Q: A methionine stands out among the arginines and leucines of this mostly helical site. The target is a PadR family transcriptional regulator from Actinoplanes: MPVLALADVLLVLLGDRPGTAHEIQCRHADTFGPHERVDISRVTWTLGRQERLGLVRSRATPAQPRRRSWALTDAGARRQRMWLLRVPAEFTPDDVRIRVLLAVAATDRATFDMVVQVCLAQLELSRLRAAPAPASADLSPASARAELTDAALAAEVAWLRSLHTRRRARDRG

The starting design is a 70-residue minibinder: NLQEKEDELAIMSEIMIQEGKQVKQPEVTKRDITGLYDALMPVVKDDPELKRQAGEKYAEAMREVAINSQ

In silico complex, binder last:
């Protein structure tokens, strides 16, 4: 998990529901897989920093006073919604992957649909910029790079469309 | 709440309009703008003023497509 993304990732996970640092760590591992597990000390340090910024608040729990429960403030809730929907124009594959996986794990249907459509729009725009040469063009390193870039973007588009279809089928409504 | 819906409308509107300004293939761009609009509709459908604003932003985005497509 890129260090720059962890702070906003934790805000999205808290947007689903409050939790202790350990519960948030588990949600992170469930979302991104065990190979991307983040140490509890990084989670706790990041939450402490977010609290100093006014984005989260901790409270002692009545049943377990030694374990603090973390929740978003109003500022934190606004921050995580904006971050989730604002995919950078110079995005990387991680920018899309992280937001989409979080949307699956920690958001409602309406938010998931918005995230998917934002990502699709950005991916299709990037495909237009990649502008691969016609298949009949001579092979060069430049043409191969353009073709690889477009093929990778096309795969992400197909993945997102598949996820969107599967989410709609589950709703039966 | 109302502030959340207003924030989501603002973000999605900005993205729709930006897509219209950067069009190179109008039919792909129109499809993407329509997808963004359709995803926004459940958020605003029960508030007539927000629904009206979403429609205005969609129309604005489509005008940008027309302008930038020649």
């Amino acid at each position: 998990m890129p260090v720059l993304a962890l702070a906003d990732v934790l805000l999205v996970l808290l947007g689903d529901r409050p939790g202790t640092a350990h519960e948030i760590q588990c949600r992170h591992a469930d979302t991104f897989g065990p190979h991307e597990r983040v140490d509890i000390s990084r989670v706790t340090w990041t939450l402490g920093r977010q609290e100093r910024l006014g984005l989260v608040r901790s409270r002692a729990t009545p049943a377990q006073p030694r374990r603090r429960s973390w929740a978003l403030t109003d500022a934190g809730a606004r921050r995580q919604r904006m971050w989730l929907l604002r995919v950078p124009a110079e995005f990387t594959p991680d920018d899309v992957r992280i937001r989409v996986l979080l949307a699956v794990a920690a958001t409602d249907r309406a938010t998931f649909d918005m995230v998917v459509q934002v990502c699709l729009a950005q991916l299709e725009l990037s495909r237009l910029r990649a502008a691969p040469a016609p298949a009949s063009a001579d092979l060069s390193p430049a043409s191969a790079r353009a073709e690889l870039t477009d093929a990778a973007l096309a795969a992400e588009v197909a993945w997102l469309r598949s996820l969107h279809t599967r989410r709609r089928a589950r709703d039966r409504g | 709440n109302l502030q959340e819906k207003e924030d989501e409308l603002a973000i999605m509107s900005e993205i729709m309009i930006q897509e219209g300004k950067q069009v190179k293939q109008p039919e792909v761009t129109k499809r993407d703008i329509t997808g963004l609009y359709d995803a926004l509709m459940p958020v605003v459908k029960d508030d007539p003023e927000l629904k009206r604003q979403a429609g205005e932003k969609y129309a604005e985005a489509m005008r940008e497509v027309a302008i930038n497509s020649q």

How should I read the comparisons?

A: Every structure and binding outcome here is predicted, and none is measured. Each variant is compared with the template, the best design up to that point. Mutations are always in the binder, and only residues numbered above 70 belong to the target.

Q: What does A39->E do in helix 2?

A: Predicted binding is weaker. Neither the start nor this variant has a reliable placement on the target, so contacts cannot explain the difference.

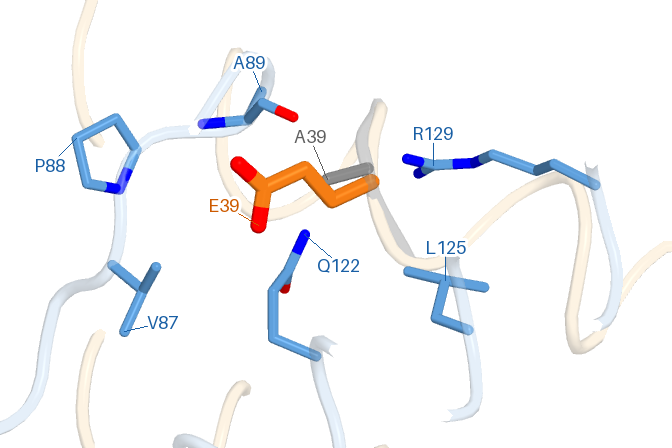
A39->E near target Q122, L125 and R129, with the old binder laid onto the new pose, the old side chain gray, the new one orange and target residues blue. Here and below, any dashes link polar atoms that lie close in one sampled model; the text follows the consensus of the predictions, so the two can differ.

Q: And E19->L, in helix 1?

A: This variant is predicted to bind far more tightly and becomes the template. The binder now takes a definite position, with L19 against target A121 and L125. That nonpolar patch probably welcomes leucine, whereas burying a charged glutamate there would be costly.

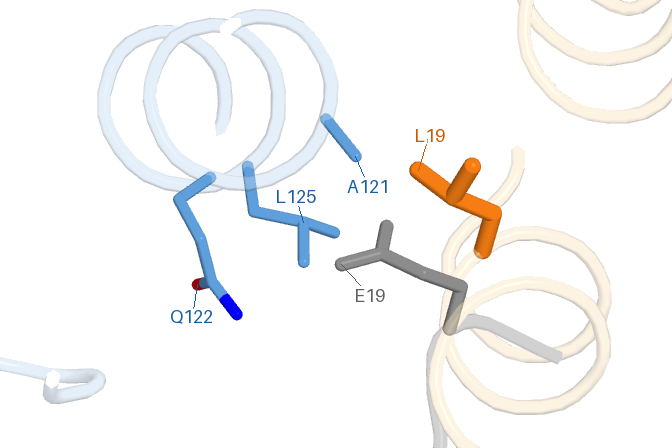
E19->L beside target A121, Q122 and L125.

Q: What about D7->E, also in helix 1?

A: Predicted binding is much weaker. D7 forms a salt bridge with target R78 and rests against M82, but with glutamate the binder has no dependable pose. The charge is unchanged, so the extra length seems to be the difficulty in this template.

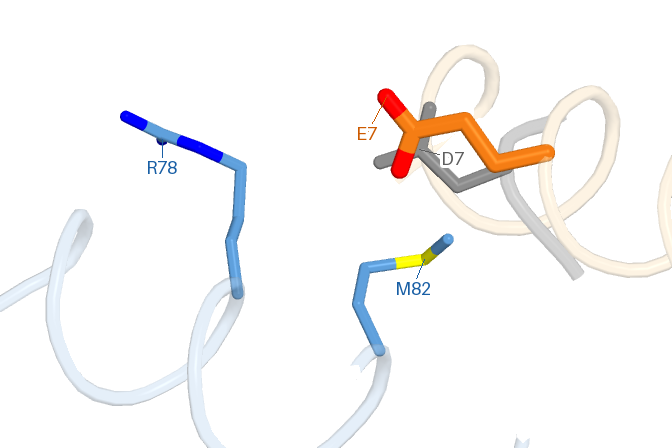
D7->E with target R78 and M82.

Q: How does G35->R fare in helix 2?

A: It is predicted to bind far more weakly. G35 only grazes target Q117, and with arginine the docking becomes uncertain. There may be too little room for a long side chain.

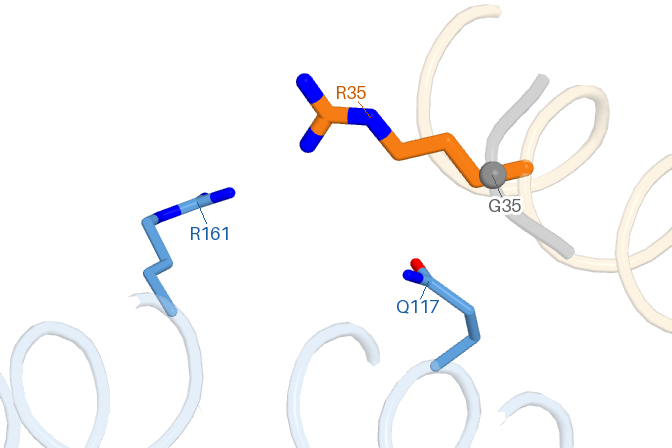
G35->R near target Q117 and R161.

Q: What happens with I15->R in helix 1?

A: Predicted binding weakens. I15 lies against target V118, while arginine instead hydrogen-bonds to Q122. Binder Q22, Q25 and V28 gain contacts, but D7, E8 and L19 lose their packing on target M82, L85 and L125, respectively. The new interactions apparently do not repay the loosening of helix 1.

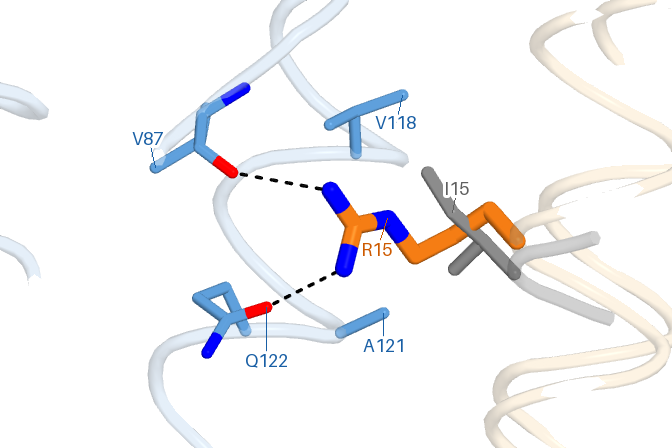
I15->R among target V87, V118, A121 and Q122.

Q: And E8->A, on the same helix?

A: Predicted binding is stronger, and A8 joins L19 in the template. E8 pairs with target R81 and touches L85 and M114, whereas alanine keeps only M114. Meanwhile, binder D7 gains a salt bridge to R81 and packing on R78, and E14 gains a salt bridge to R86. These may outweigh the losses, which include binder Q3's contact with R78 and D32's salt bridge to R161.

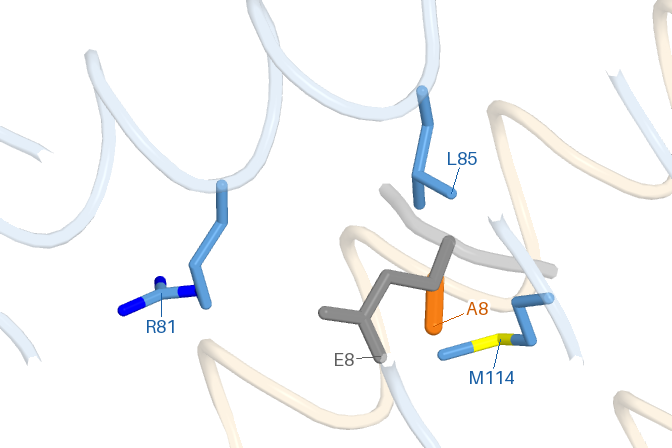
E8->A with target R81, L85 and M114.

Q: What does V43->L do in helix 2?

A: The variant is predicted to bind much more weakly. Valine sits against target M114, and leucine keeps that contact while also reaching A110. Crowding is possible, but the contacts alone do not explain the drop.

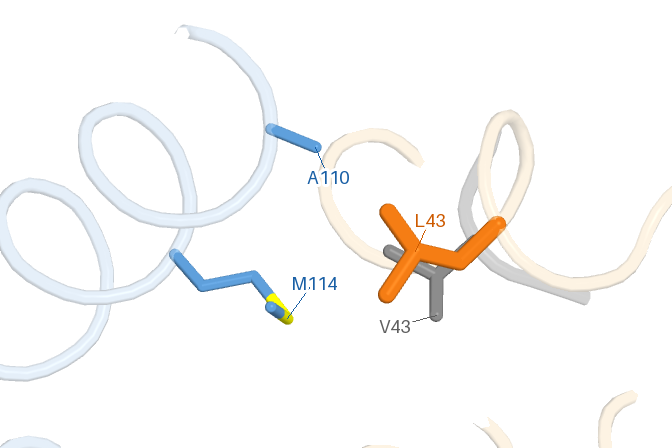
V43->L beside target A110 and M114.

Q: How about E14->V in helix 1?

A: Predicted binding is far weaker. Valine cannot replace E14's salt bridge to R86, on a target loop, and no convincing pose remains. That charge pair probably helps locate the helix.

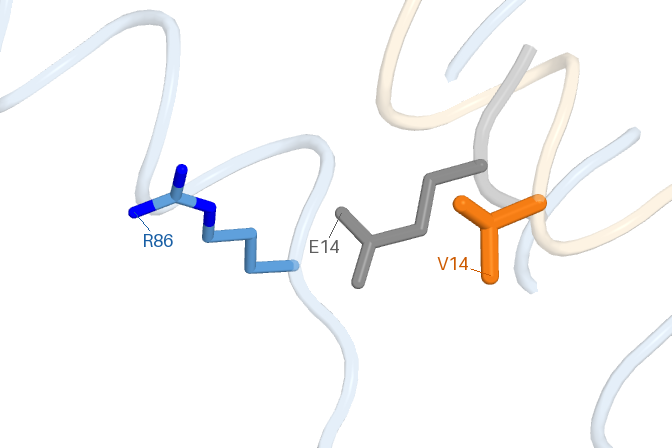
E14->V with target R86.

Q: What comes of L19->S?

A: It is predicted to bind more weakly. Leucine presses against target A121, which serine hardly reaches, and a new contact between binder V28 and target E124 does not make up for it. With both serine and glutamate trailing leucine, this position appears to favor hydrophobic bulk.

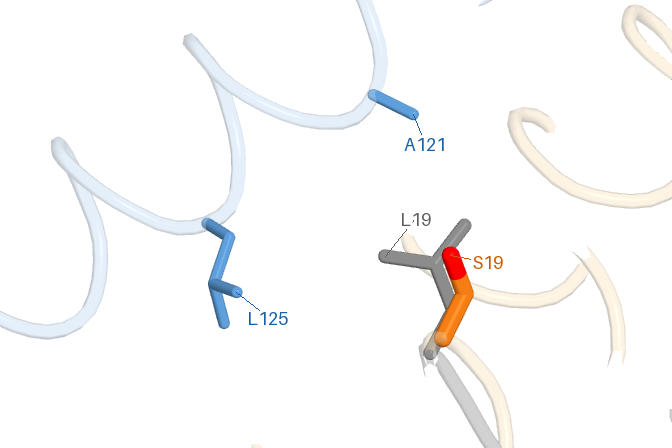
L19->S near target A121 and L125.

Q: And G35->W?

A: Predicted binding is much weaker. Glycine's light touch on target Q117 gives way to an unsettled pose, as with arginine. Two large side chains of different chemistry behave alike, which suggests that size is the problem.

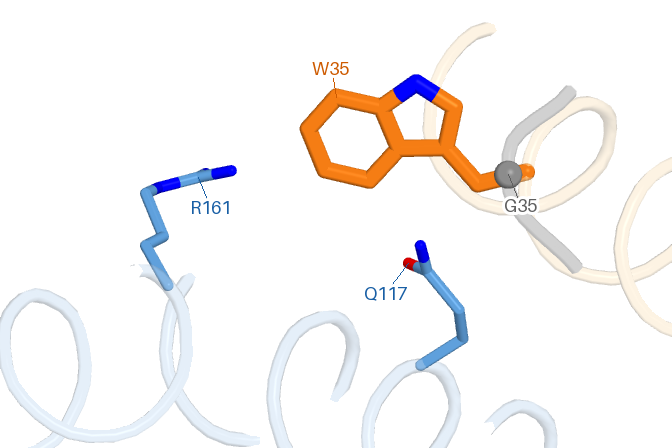
G35->W with target Q117 and R161.

Q: What about D7->W?

A: This one is predicted to bind far more weakly. Tryptophan still leans on target R78 but loses aspartate's salt bridges to R78 and R81, and binder E4 stops packing against R81. Bulk seems a poor substitute for negative charge beside these arginines.

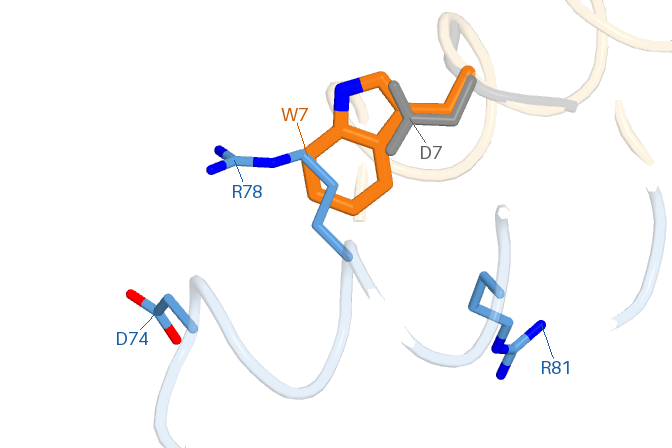
D7->W among target D74, R78 and R81.

Q: How does K24->I fare, in the binder's loop?

A: Predicted binding is stronger, so I24 enters the template. Lysine contacts target L128, while isoleucine contacts both L128 and R129, and binder V28 also settles onto L128. A branched nonpolar side chain plausibly suits that leucine better, and removing a positive charge near R129 may help.

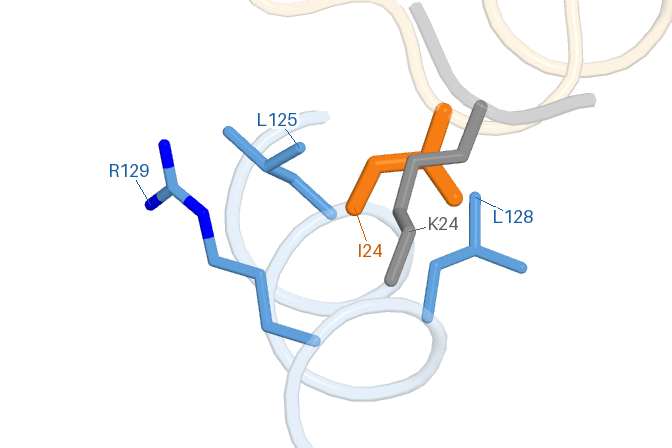
K24->I beside target L125, L128 and R129.

Q: What happens with L36->N in helix 2?

A: Predicted binding becomes far weaker. L36 nestles against target Q117 and V118, and with asparagine the binder cannot be placed with confidence. The shorter, polar side chain probably removes a hydrophobic anchor.

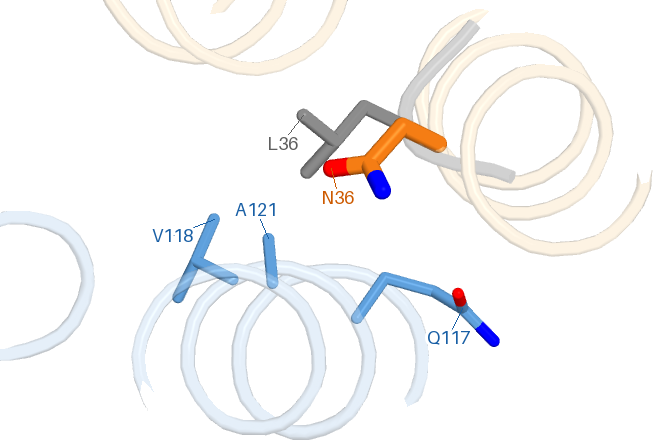
L36->N with target Q117, V118 and A121.

Q: What does D7->E do in the present template?

A: Predicted binding is about the same. Glutamate keeps the packing on target R78 and the salt bridge to R81, though not the bridge to R78, and binder I11 gains contact with R86. The template keeps D7. The same mutation is very costly before A8 and I24 are present, so tolerance for the longer acid seems to depend on the surrounding interface.

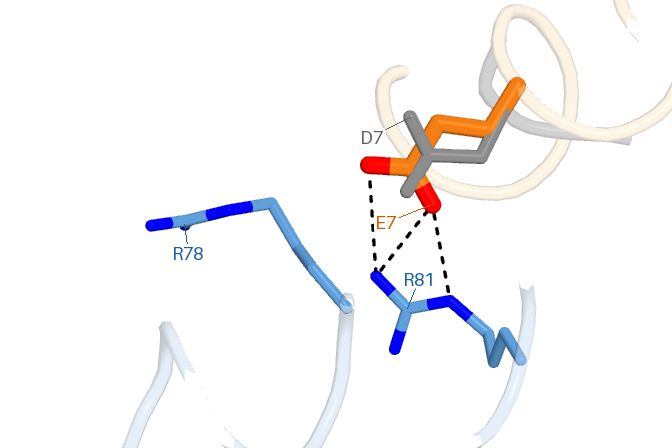
D7->E beside target R78 and R81.

Q: And V28->F, in helix 2?

A: There is little change in predicted binding. Both side chains rest on target L128, and the larger ring finds no additional partner. V28 stays.

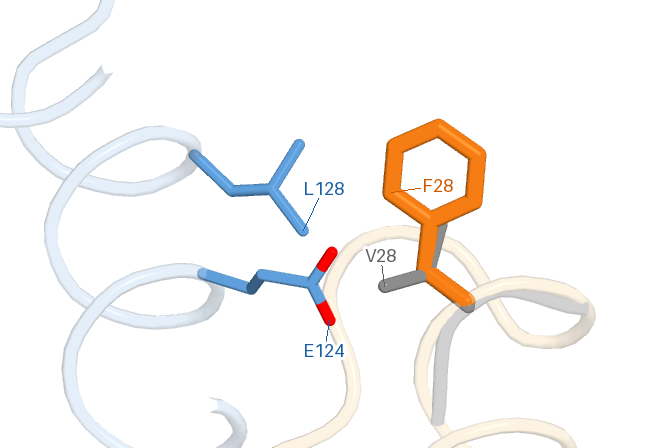
V28->F near target E124 and L128.

Q: How about R31->Q, on that helix too?

A: It is predicted to bind about as tightly, and the template retains R31. Arginine forms a salt bridge with target E124 but also lies near the positive R161, while glutamine makes no lasting contact. Losing an attraction and a repulsion together may roughly cancel out.

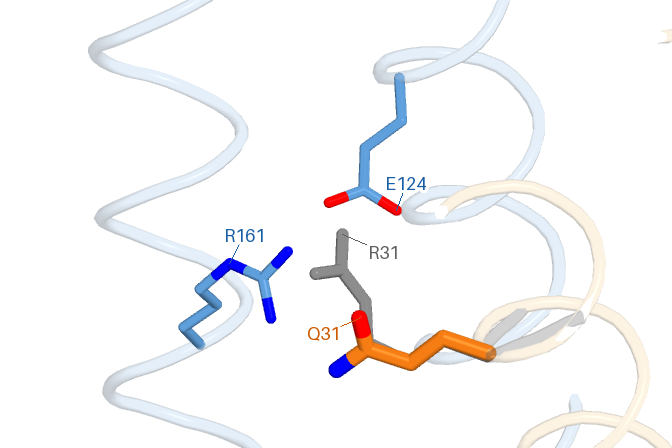
R31->Q with target E124 and R161.

Q: Which design is best overall?

A: The one carrying E8->A/E19->L/K24->I, which has a confidently modelled interface and is predicted to bind far more tightly than the start. Its sequence is: NLQEKEDALAIMSEIMIQLGKQVIQPEVTKRDITGLYDALMPVVKDDPELKRQAGEKYAEAMREVAINSQ

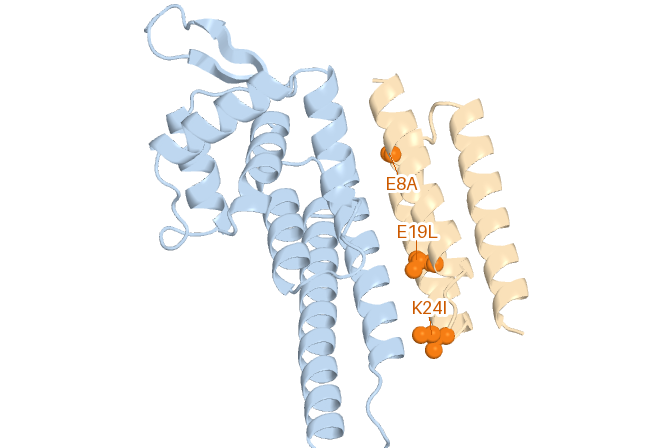
The whole final complex, with the target pale blue, the binder pale orange and the side chains of E8->A/E19->L/K24->I as orange spheres.

Q: So what does this target want from a binder?

A: The predictions favor a nonpolar face along the target helix that carries the methionine, M114. Binder A8, M12, A39 and V43 gather around that residue, M12, I15 and L36 cover V118, L19 meets A121, and I24 and V28 reach L128. Binder I11 covers M82 and L85 nearby, though no variant tests I11 or M12.

They also favor acids facing the target's arginines: E4 at R81, D7 at R78 and R81, and E14 at R86. Placement seems to matter, since alanine does better than glutamate at position 8. Position 28 tolerates phenylalanine and position 31 glutamine, while glutamate at 7 is tolerated only in the later template.

The predictions argue against polar or charged replacements at 15, 19 and 36, lysine at 24, and hydrophobic replacements for the acids at 7 and 14. They also discourage added bulk at 35 and 43, preferring glycine and valine there.